# Refining a Nanobody Against a Bacterial Formyltransferase Family Protein

The target is a bacterial formyltransferase family protein.

Target sequence: MNTADPSRAIGASVLFAGLSDCPLIPWLREEGARVVQTEQRISKSDVVEGRFDFLVSYRYRHIVRREVLEEFPSRAVNLHASLLPWNRGADSNFWSFVDGTPKGVTLHYMDEGLDTGDIIAQRELHFDSERETLSSSYGKLQRTLMELFKENWHAVRRGTASRRRQPSGGSYHRTVDRRRLDYLLTQGWDTPVSVLEAYGVDRRN

Starting nanobody, numbered sequentially along the chain: DVQLQASGGGSVQAGGSLRLSCVASQNIFGFYNLGWYRQVPGSQRERVALILFGEKIYAGSVEGRFTISRDNAKNSIYLQMNNLKPEDSAVYYCRAGKDDSYWGQGTQVTVSS

All structures and binding outcomes described here come from prediction rather than experiment.

## Trial 1. Leu52 to Phe

Binder Leu52, in the CDR2 loop, rests against target Asp46 and Phe52. When Phe takes its place, predicted affinity falls sharply. No reliable binding arrangement emerges, possibly because the ring is too bulky. The parent sequence, meaning the best design so far, is unchanged.

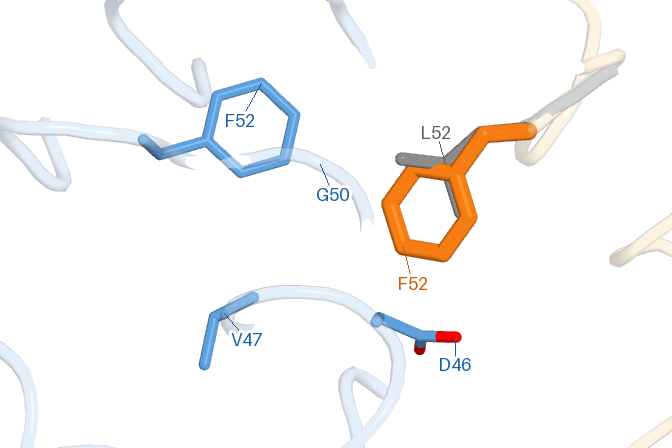
Leu52 (gray) to Phe (orange), overlaid on the parent pose, with target Asp46, Val47, Gly50 and Phe52 in blue. Each close-up shows one of several predicted models, with close polar atoms joined by dashes; some don't hold up in repeat predictions, and the text doesn't count them.

## Trial 2. Leu52 to Thr

The same leucine, beside target Asp46 and Phe52, becomes Thr. The predicted outcome is a large loss of affinity. Again the binder cannot be placed confidently. With both a larger and a smaller residue disfavored, the site appears to suit leucine's size and shape.

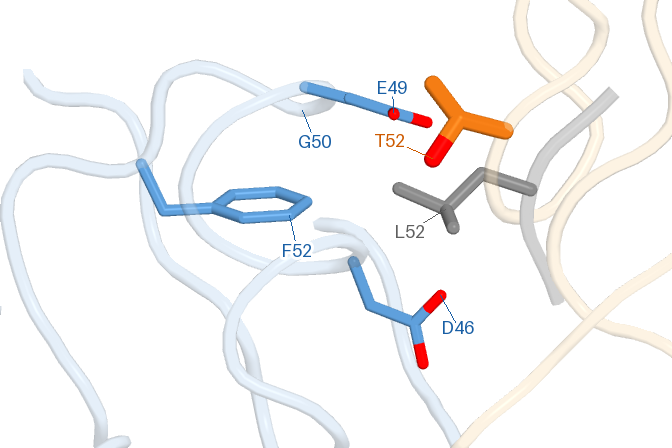
Leu52 to Thr, with target Asp46, Glu49, Gly50 and Phe52.

## Trial 3. Leu52 to Lys and Arg95 to Met

Binder Leu52 becomes Lys, while Arg95 in CDR3, which forms a salt bridge with target Glu49, becomes Met. The pair greatly weakens predicted affinity. No dependable complex results. Burying a charge or removing the salt bridge could be costly, but the effects cannot be separated.

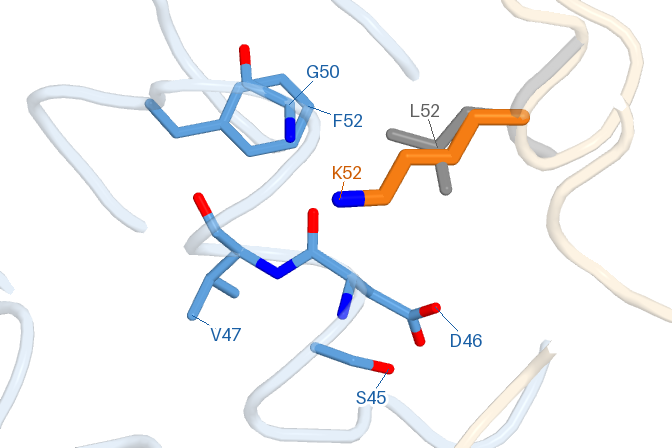
Leu52 to Lys, overlaid on the parent pose, with target Ser45, Asp46 and Phe52.

## Trial 4. Leu50 to Arg and Phe53 to Pro

In CDR2, binder Leu50 lies against target Glu49, and binder Phe53 contacts target Leu15, Val36, Thr38, Gln40, Ile42 and Asp46. With Arg and Pro in their respective places, modelled binding comes out far weaker than for the parent sequence. The binder's position is uncertain. Losing the ring's broad packing is a plausible cause, though either replacement could be responsible.

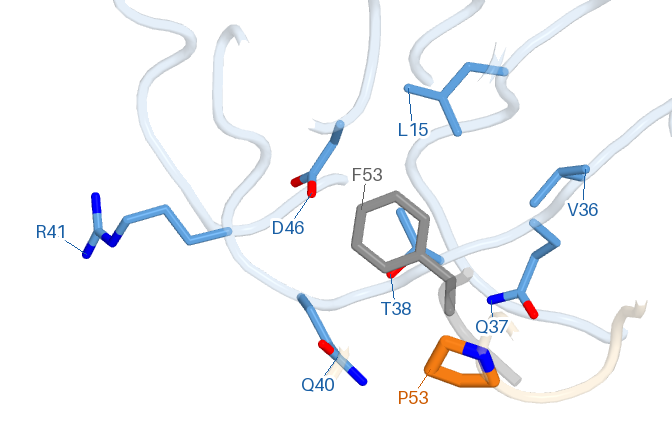
Phe53 to Pro, overlaid on the parent pose, with target Leu15, Val36, Thr38 and Gln40.

## Trial 5. Arg95 to His

Binder Arg95, the salt-bridge partner of target Glu49, becomes His. Predicted binding stays about the same, and the parent sequence is retained. Histidine only grazes Glu49, while binder Arg47 is no longer close to the like charge of target Arg34. The salt bridge thus seems dispensable here, perhaps offset by reduced repulsion.

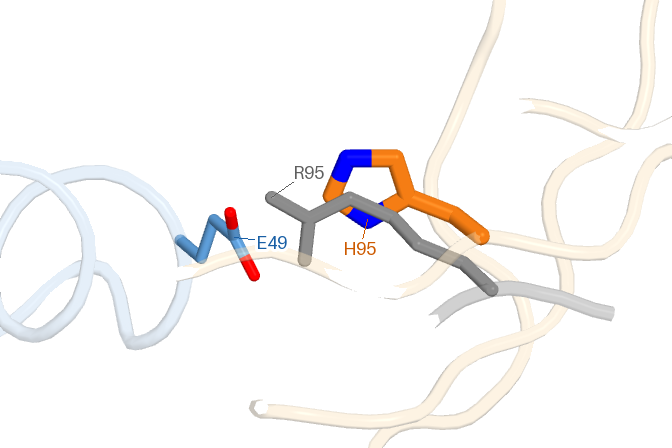
Arg95 to His, with target Glu49.

## Trial 6. Gly97 to Leu and Lys98 to Asp

In CDR3, binder Gly97 has no persistent contact. Binder Lys98 forms a salt bridge with target Asp46 and a backbone hydrogen bond to target Ser45. Replacing them with Leu and Asp yields a binder predicted to be tighter, which becomes the parent sequence.

Leu97 packs against target Ser45 and Glu49, and Asp98 keeps only the backbone bond. Binder Arg47 gains a salt bridge with target Glu49 and no longer sits near target Arg34. Binder Asp99 gains a hydrogen bond to the backbone of target Lys44 and a salt bridge with target Arg65. These additions probably outweigh the lost lysine contacts, although neither replacement can be credited alone.

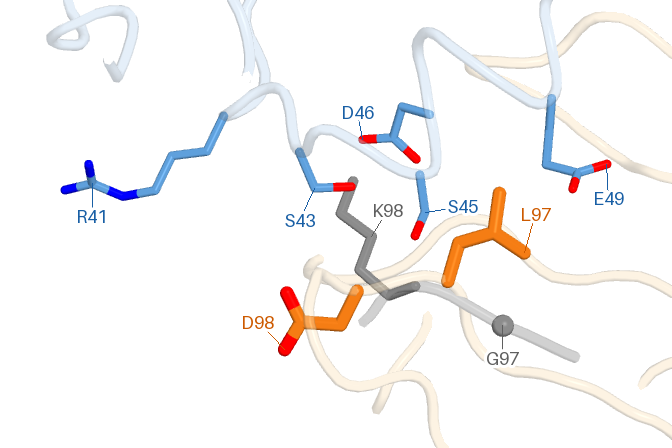
Gly97 to Leu and Lys98 to Asp, with target Ser43, Ser45, Asp46 and Glu49.

## Trial 7. Phe53 to Ile

Binder Phe53 now touches target Leu15, Val36, Thr38, Gln40 and Asp46. When Ile is introduced, predicted affinity drops steeply. The model finds no convincing pose. Hydrophobicity alone seems insufficient, as a short, branched chain may not cover the surface that a flat ring does.

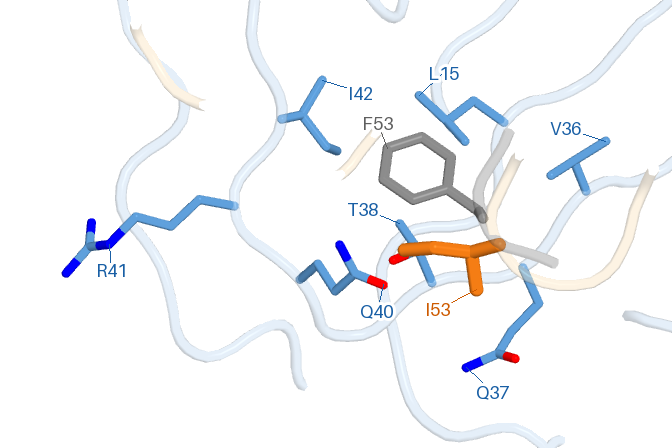
Phe53 to Ile, overlaid on the parent pose, with target Leu15, Val36, Thr38 and Gln40.

## Trial 8. Leu97 to Phe

Binder Leu97, lying against target Ser45 and Glu49, becomes Phe. The predicted outcome is a loss of affinity. The ring touches the same residues, but binder Arg47 loses its salt bridge with Glu49, and binder Asp99 its bond to target Lys44. New contacts with target Arg51 and Ser43 apparently fail to compensate.

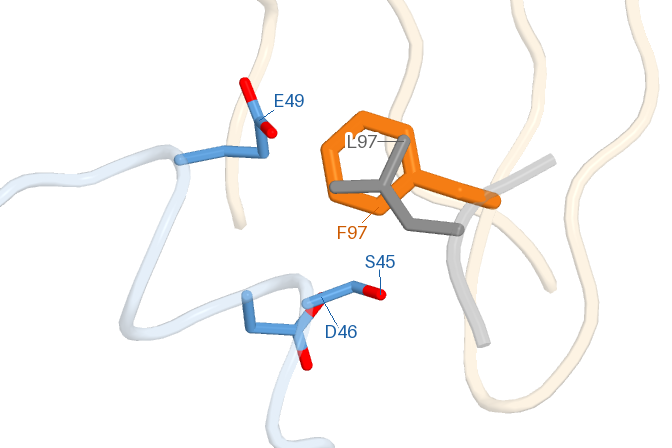
Leu97 to Phe, with target Ser45, Asp46 and Glu49.

## Trial 9. Leu50 to Phe

Binder Leu50, which only brushes target Glu49 in this parent sequence, becomes Phe. The replacement severely weakens computed affinity. The complex is no longer well defined, suggesting that even a position with little target contact may lack room for a ring.

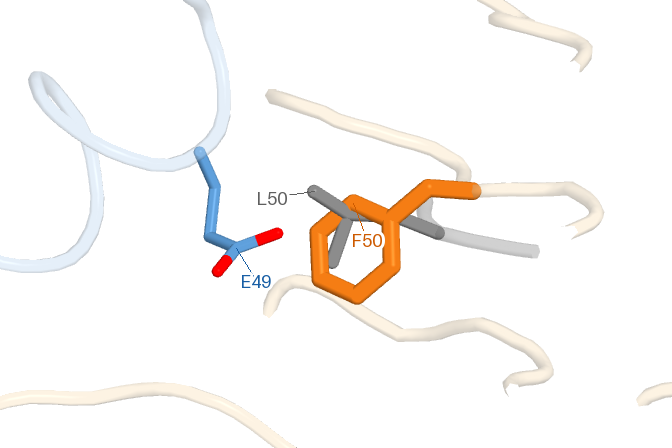
Leu50 to Phe, with target Glu49.

## Trial 10. Phe31 to Ile

Binder Phe31, in CDR1, makes no consistent target contact. With Ile here, predicted binding comes out stronger than for the parent sequence, and the replacement is carried forward. Ile31 lightly touches target Gln40, and binder Arg95 gains a hydrogen bond to target Ser45. So little direct contact suggests an indirect benefit.

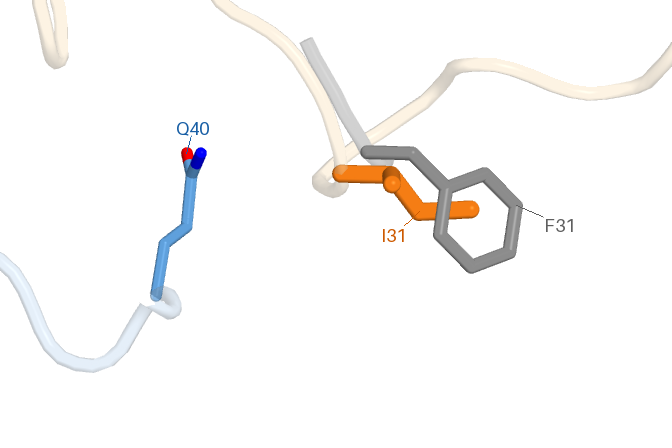
Phe31 to Ile, with target Gln40.

## Trial 11. Glu55 to Thr and Ser101 to Thr

Binder Glu55, in CDR2, forms a salt bridge with target Arg34 and leans on target Val36. Binder Ser101, in CDR3, grazes target Ser45. When both become Thr, predicted binding goes down markedly.

Thr55 keeps only the Val36 contact, and Thr101 has no stable partner. Elsewhere the binder loses the Arg47 salt bridge, Leu97's packing against target Ser45 and Asp99's bond to target Lys44. Removing the charge opposite Arg34 may matter, but the trial does not isolate it.

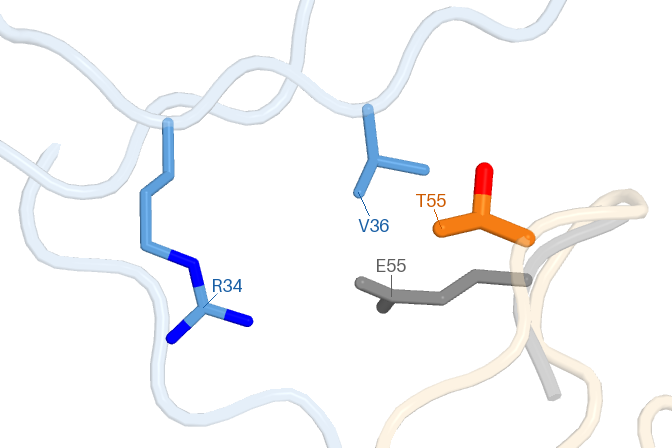
Glu55 to Thr, with target Arg34 and Val36.

## Trial 12. Leu97 to Phe in the Ile31 background

Binder Leu97 still contacts target Ser45 and Glu49. Phe, applied to this newer parent sequence, yields a binder predicted to be much looser. Both contacts persist, and the backbone of binder Asp98 gains a bond to target Ser43. However, binder Arg47 and Glu55 lose their salt bridges, and binder Arg95 its hydrogen bond. As in trial 8, the larger ring seems to disturb polar contacts elsewhere.

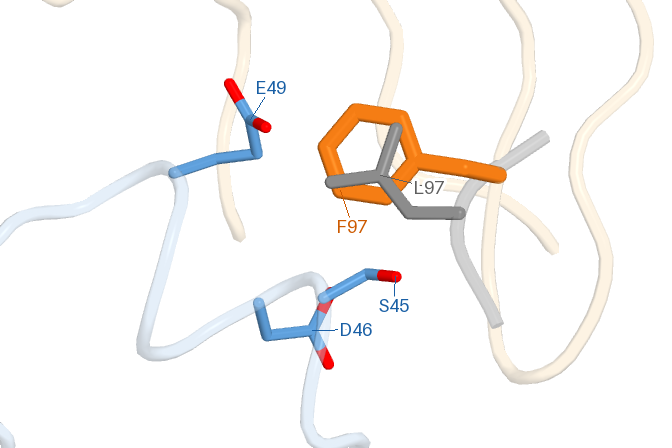
Leu97 to Phe, with target Ser45, Asp46 and Glu49.

## Trial 13. Phe53 to Tyr

Binder Phe53 sits against the target patch around Leu15, Val36 and Thr38. When Tyr replaces it, expected affinity falls sharply. No trustworthy pose remains. Tyrosine adds only a hydroxyl, which may be too large or too polar for this partly hydrophobic site.

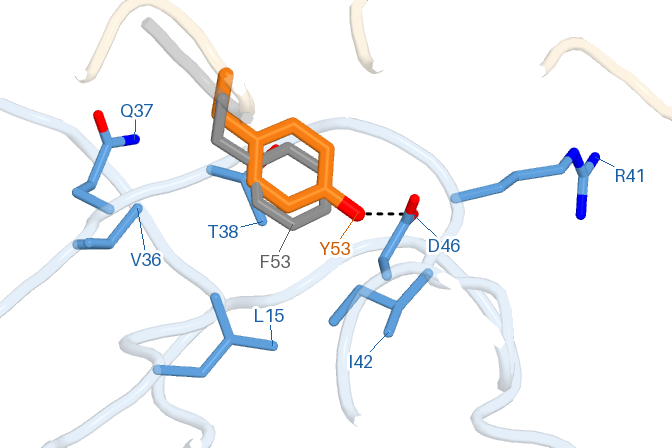
Phe53 to Tyr, with target Leu15, Val36, Thr38 and Asp46.

## Trial 14. Arg95 to Ala

Binder Arg95, now bonded to target Ser45 and Glu49, becomes Ala. The predicted result is a large loss of affinity. Alanine reaches neither partner. Since histidine is tolerated in the starting design, the position may need a sizeable polar side chain more than a salt bridge, though the parent sequences differ.

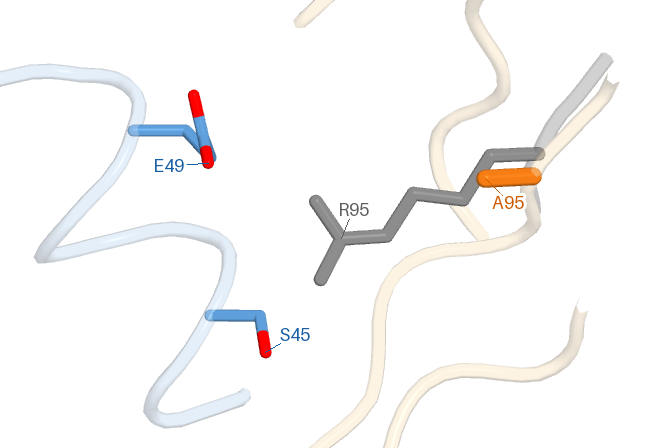
Arg95 to Ala, with target Ser45 and Glu49.

## Trial 15. Leu50 to Thr

Binder Leu50, here packed against target Glu49, becomes Thr. This greatly weakens predicted affinity. As with Phe, the binder has no reliable placement, suggesting that a medium-sized nonpolar side chain fits best.

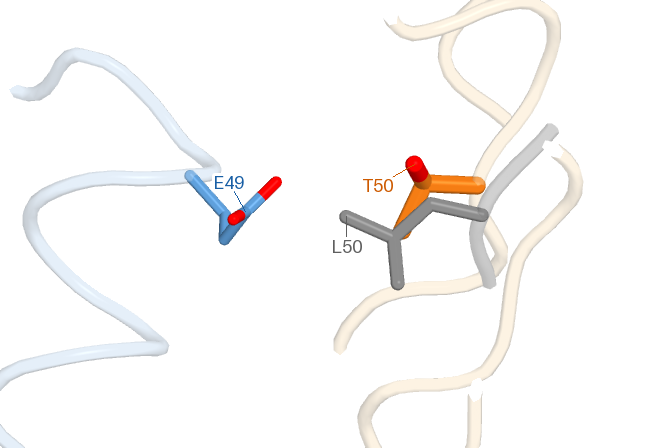
Leu50 to Thr, with target Glu49.

## Trial 16. Asp100 to Pro

Binder Asp100, in CDR3, has no lasting contact with the target. With Pro here, computed binding comes out far stronger than for the parent sequence, and the replacement is kept.

Proline also lacks a steady contact, but neighboring Asp99 now packs against target Ser43 and Lys44 and gains a hydrogen bond to the backbone of target Ser45. Proline restricts backbone rotation, so it may hold the loop in a shape that presents Asp99 to the target.

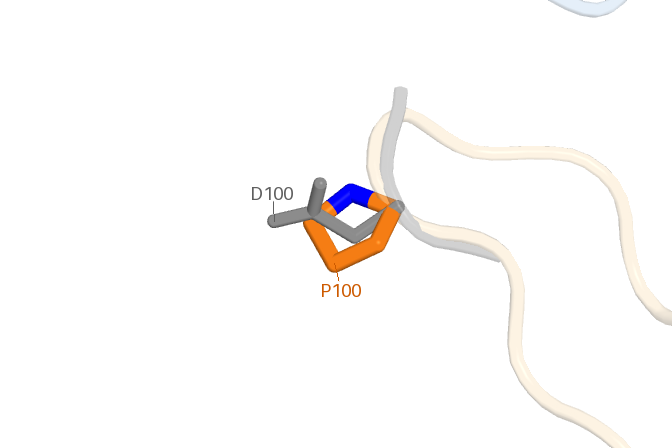
Asp100 to Pro, with no target residue near enough to draw.

## Trial 17. Asp99 to Ile

Binder Asp99 touches target Ser43, bonds to the backbone of target Lys44 and Ser45 and to the Ser45 side chain, and lies near the like charge of target Glu67. On replacement with Ile, predicted binding goes down steeply. No confident complex forms. Isoleucine's side chain cannot make hydrogen bonds, a loss that probably outweighs any relief of repulsion.

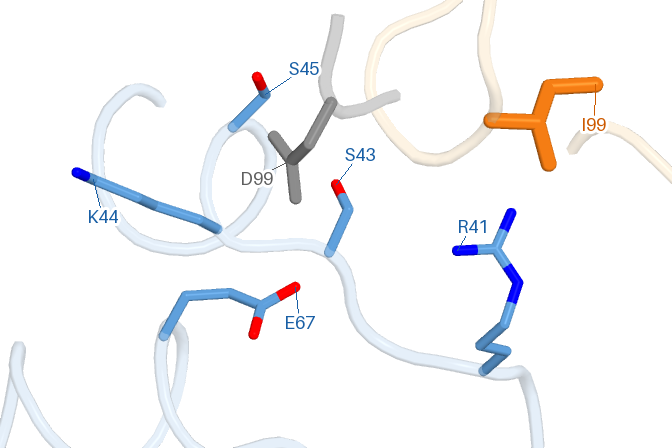
Asp99 to Ile, overlaid on the parent pose, with target Ser43, Lys44, Ser45 and Glu67.

## Trial 18. Asp99 to Leu

The same aspartate, bonded to target Lys44 and Ser45, becomes Leu. This yields a far looser binder in the prediction. The pose shifts, and Leu99 finds no steady partner. Binder Arg47 loses its salt bridge, and binder Leu97 its packing against target Ser45 and Asp46. Leucine resembles aspartate in shape, so the carboxylate is likely what matters.

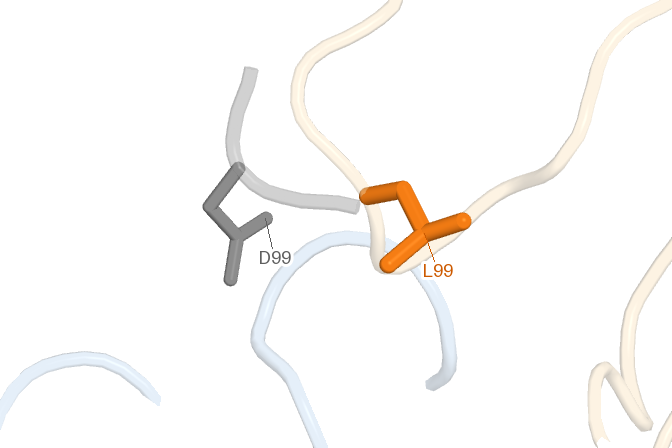
Asp99 to Leu, with the parent binder overlaid on the new pose and no target residue near enough to draw.

## What the target wants from a binder

The best design comes from trial 16 and carries Phe31 to Ile, Gly97 to Leu, Lys98 to Asp and Asp100 to Pro. It is predicted to bind far more strongly than the starting nanobody, with a confidently modelled interface.

Final sequence: DVQLQASGGGSVQAGGSLRLSCVASQNIFGIYNLGWYRQVPGSQRERVALILFGEKIYAGSVEGRFTISRDNAKNSIYLQMNNLKPEDSAVYYCRALDDPSYWGQGTQVTVSS

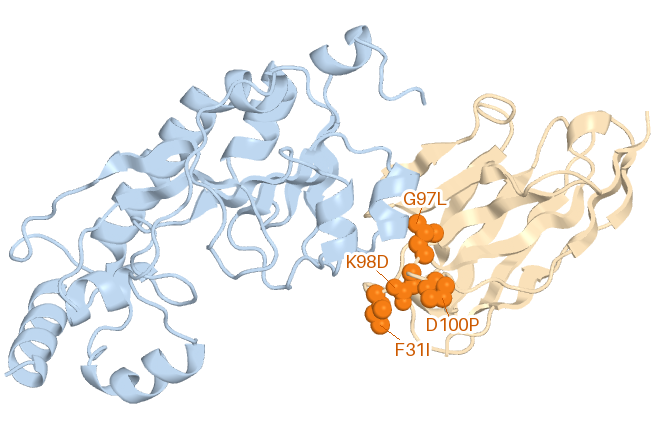
The final complex, with the target pale blue, the binder pale orange and the side chains that differ from the start as orange spheres.

In CDR2, the predictions favor closely fitted nonpolar side chains: Phe53 against target Leu15, Val36 and Thr38, Leu52 against target Asp46 and Phe52, and Leu50 against target Glu49.

Polar contacts surround this patch. Binder Tyr37, Arg47 and Arg95 converge on target Glu49, binder Asn33 bonds to target Asp46, and binder Glu55 pairs with target Arg34.

In CDR3, the predictions favor Leu97 together with Asp98, and a hydrogen-bond acceptor, Asp99, facing the backbone of target Lys44 and Ser45. Binder Pro100 and, in CDR1, Ile31 appear to help indirectly.

The predictions disfavor resizing the binder's leucines at 50 and 52, exchanging Phe53 even for Tyr, shrinking position 95 to Ala, enlarging position 97 to Phe, and putting a hydrophobic side chain at 99.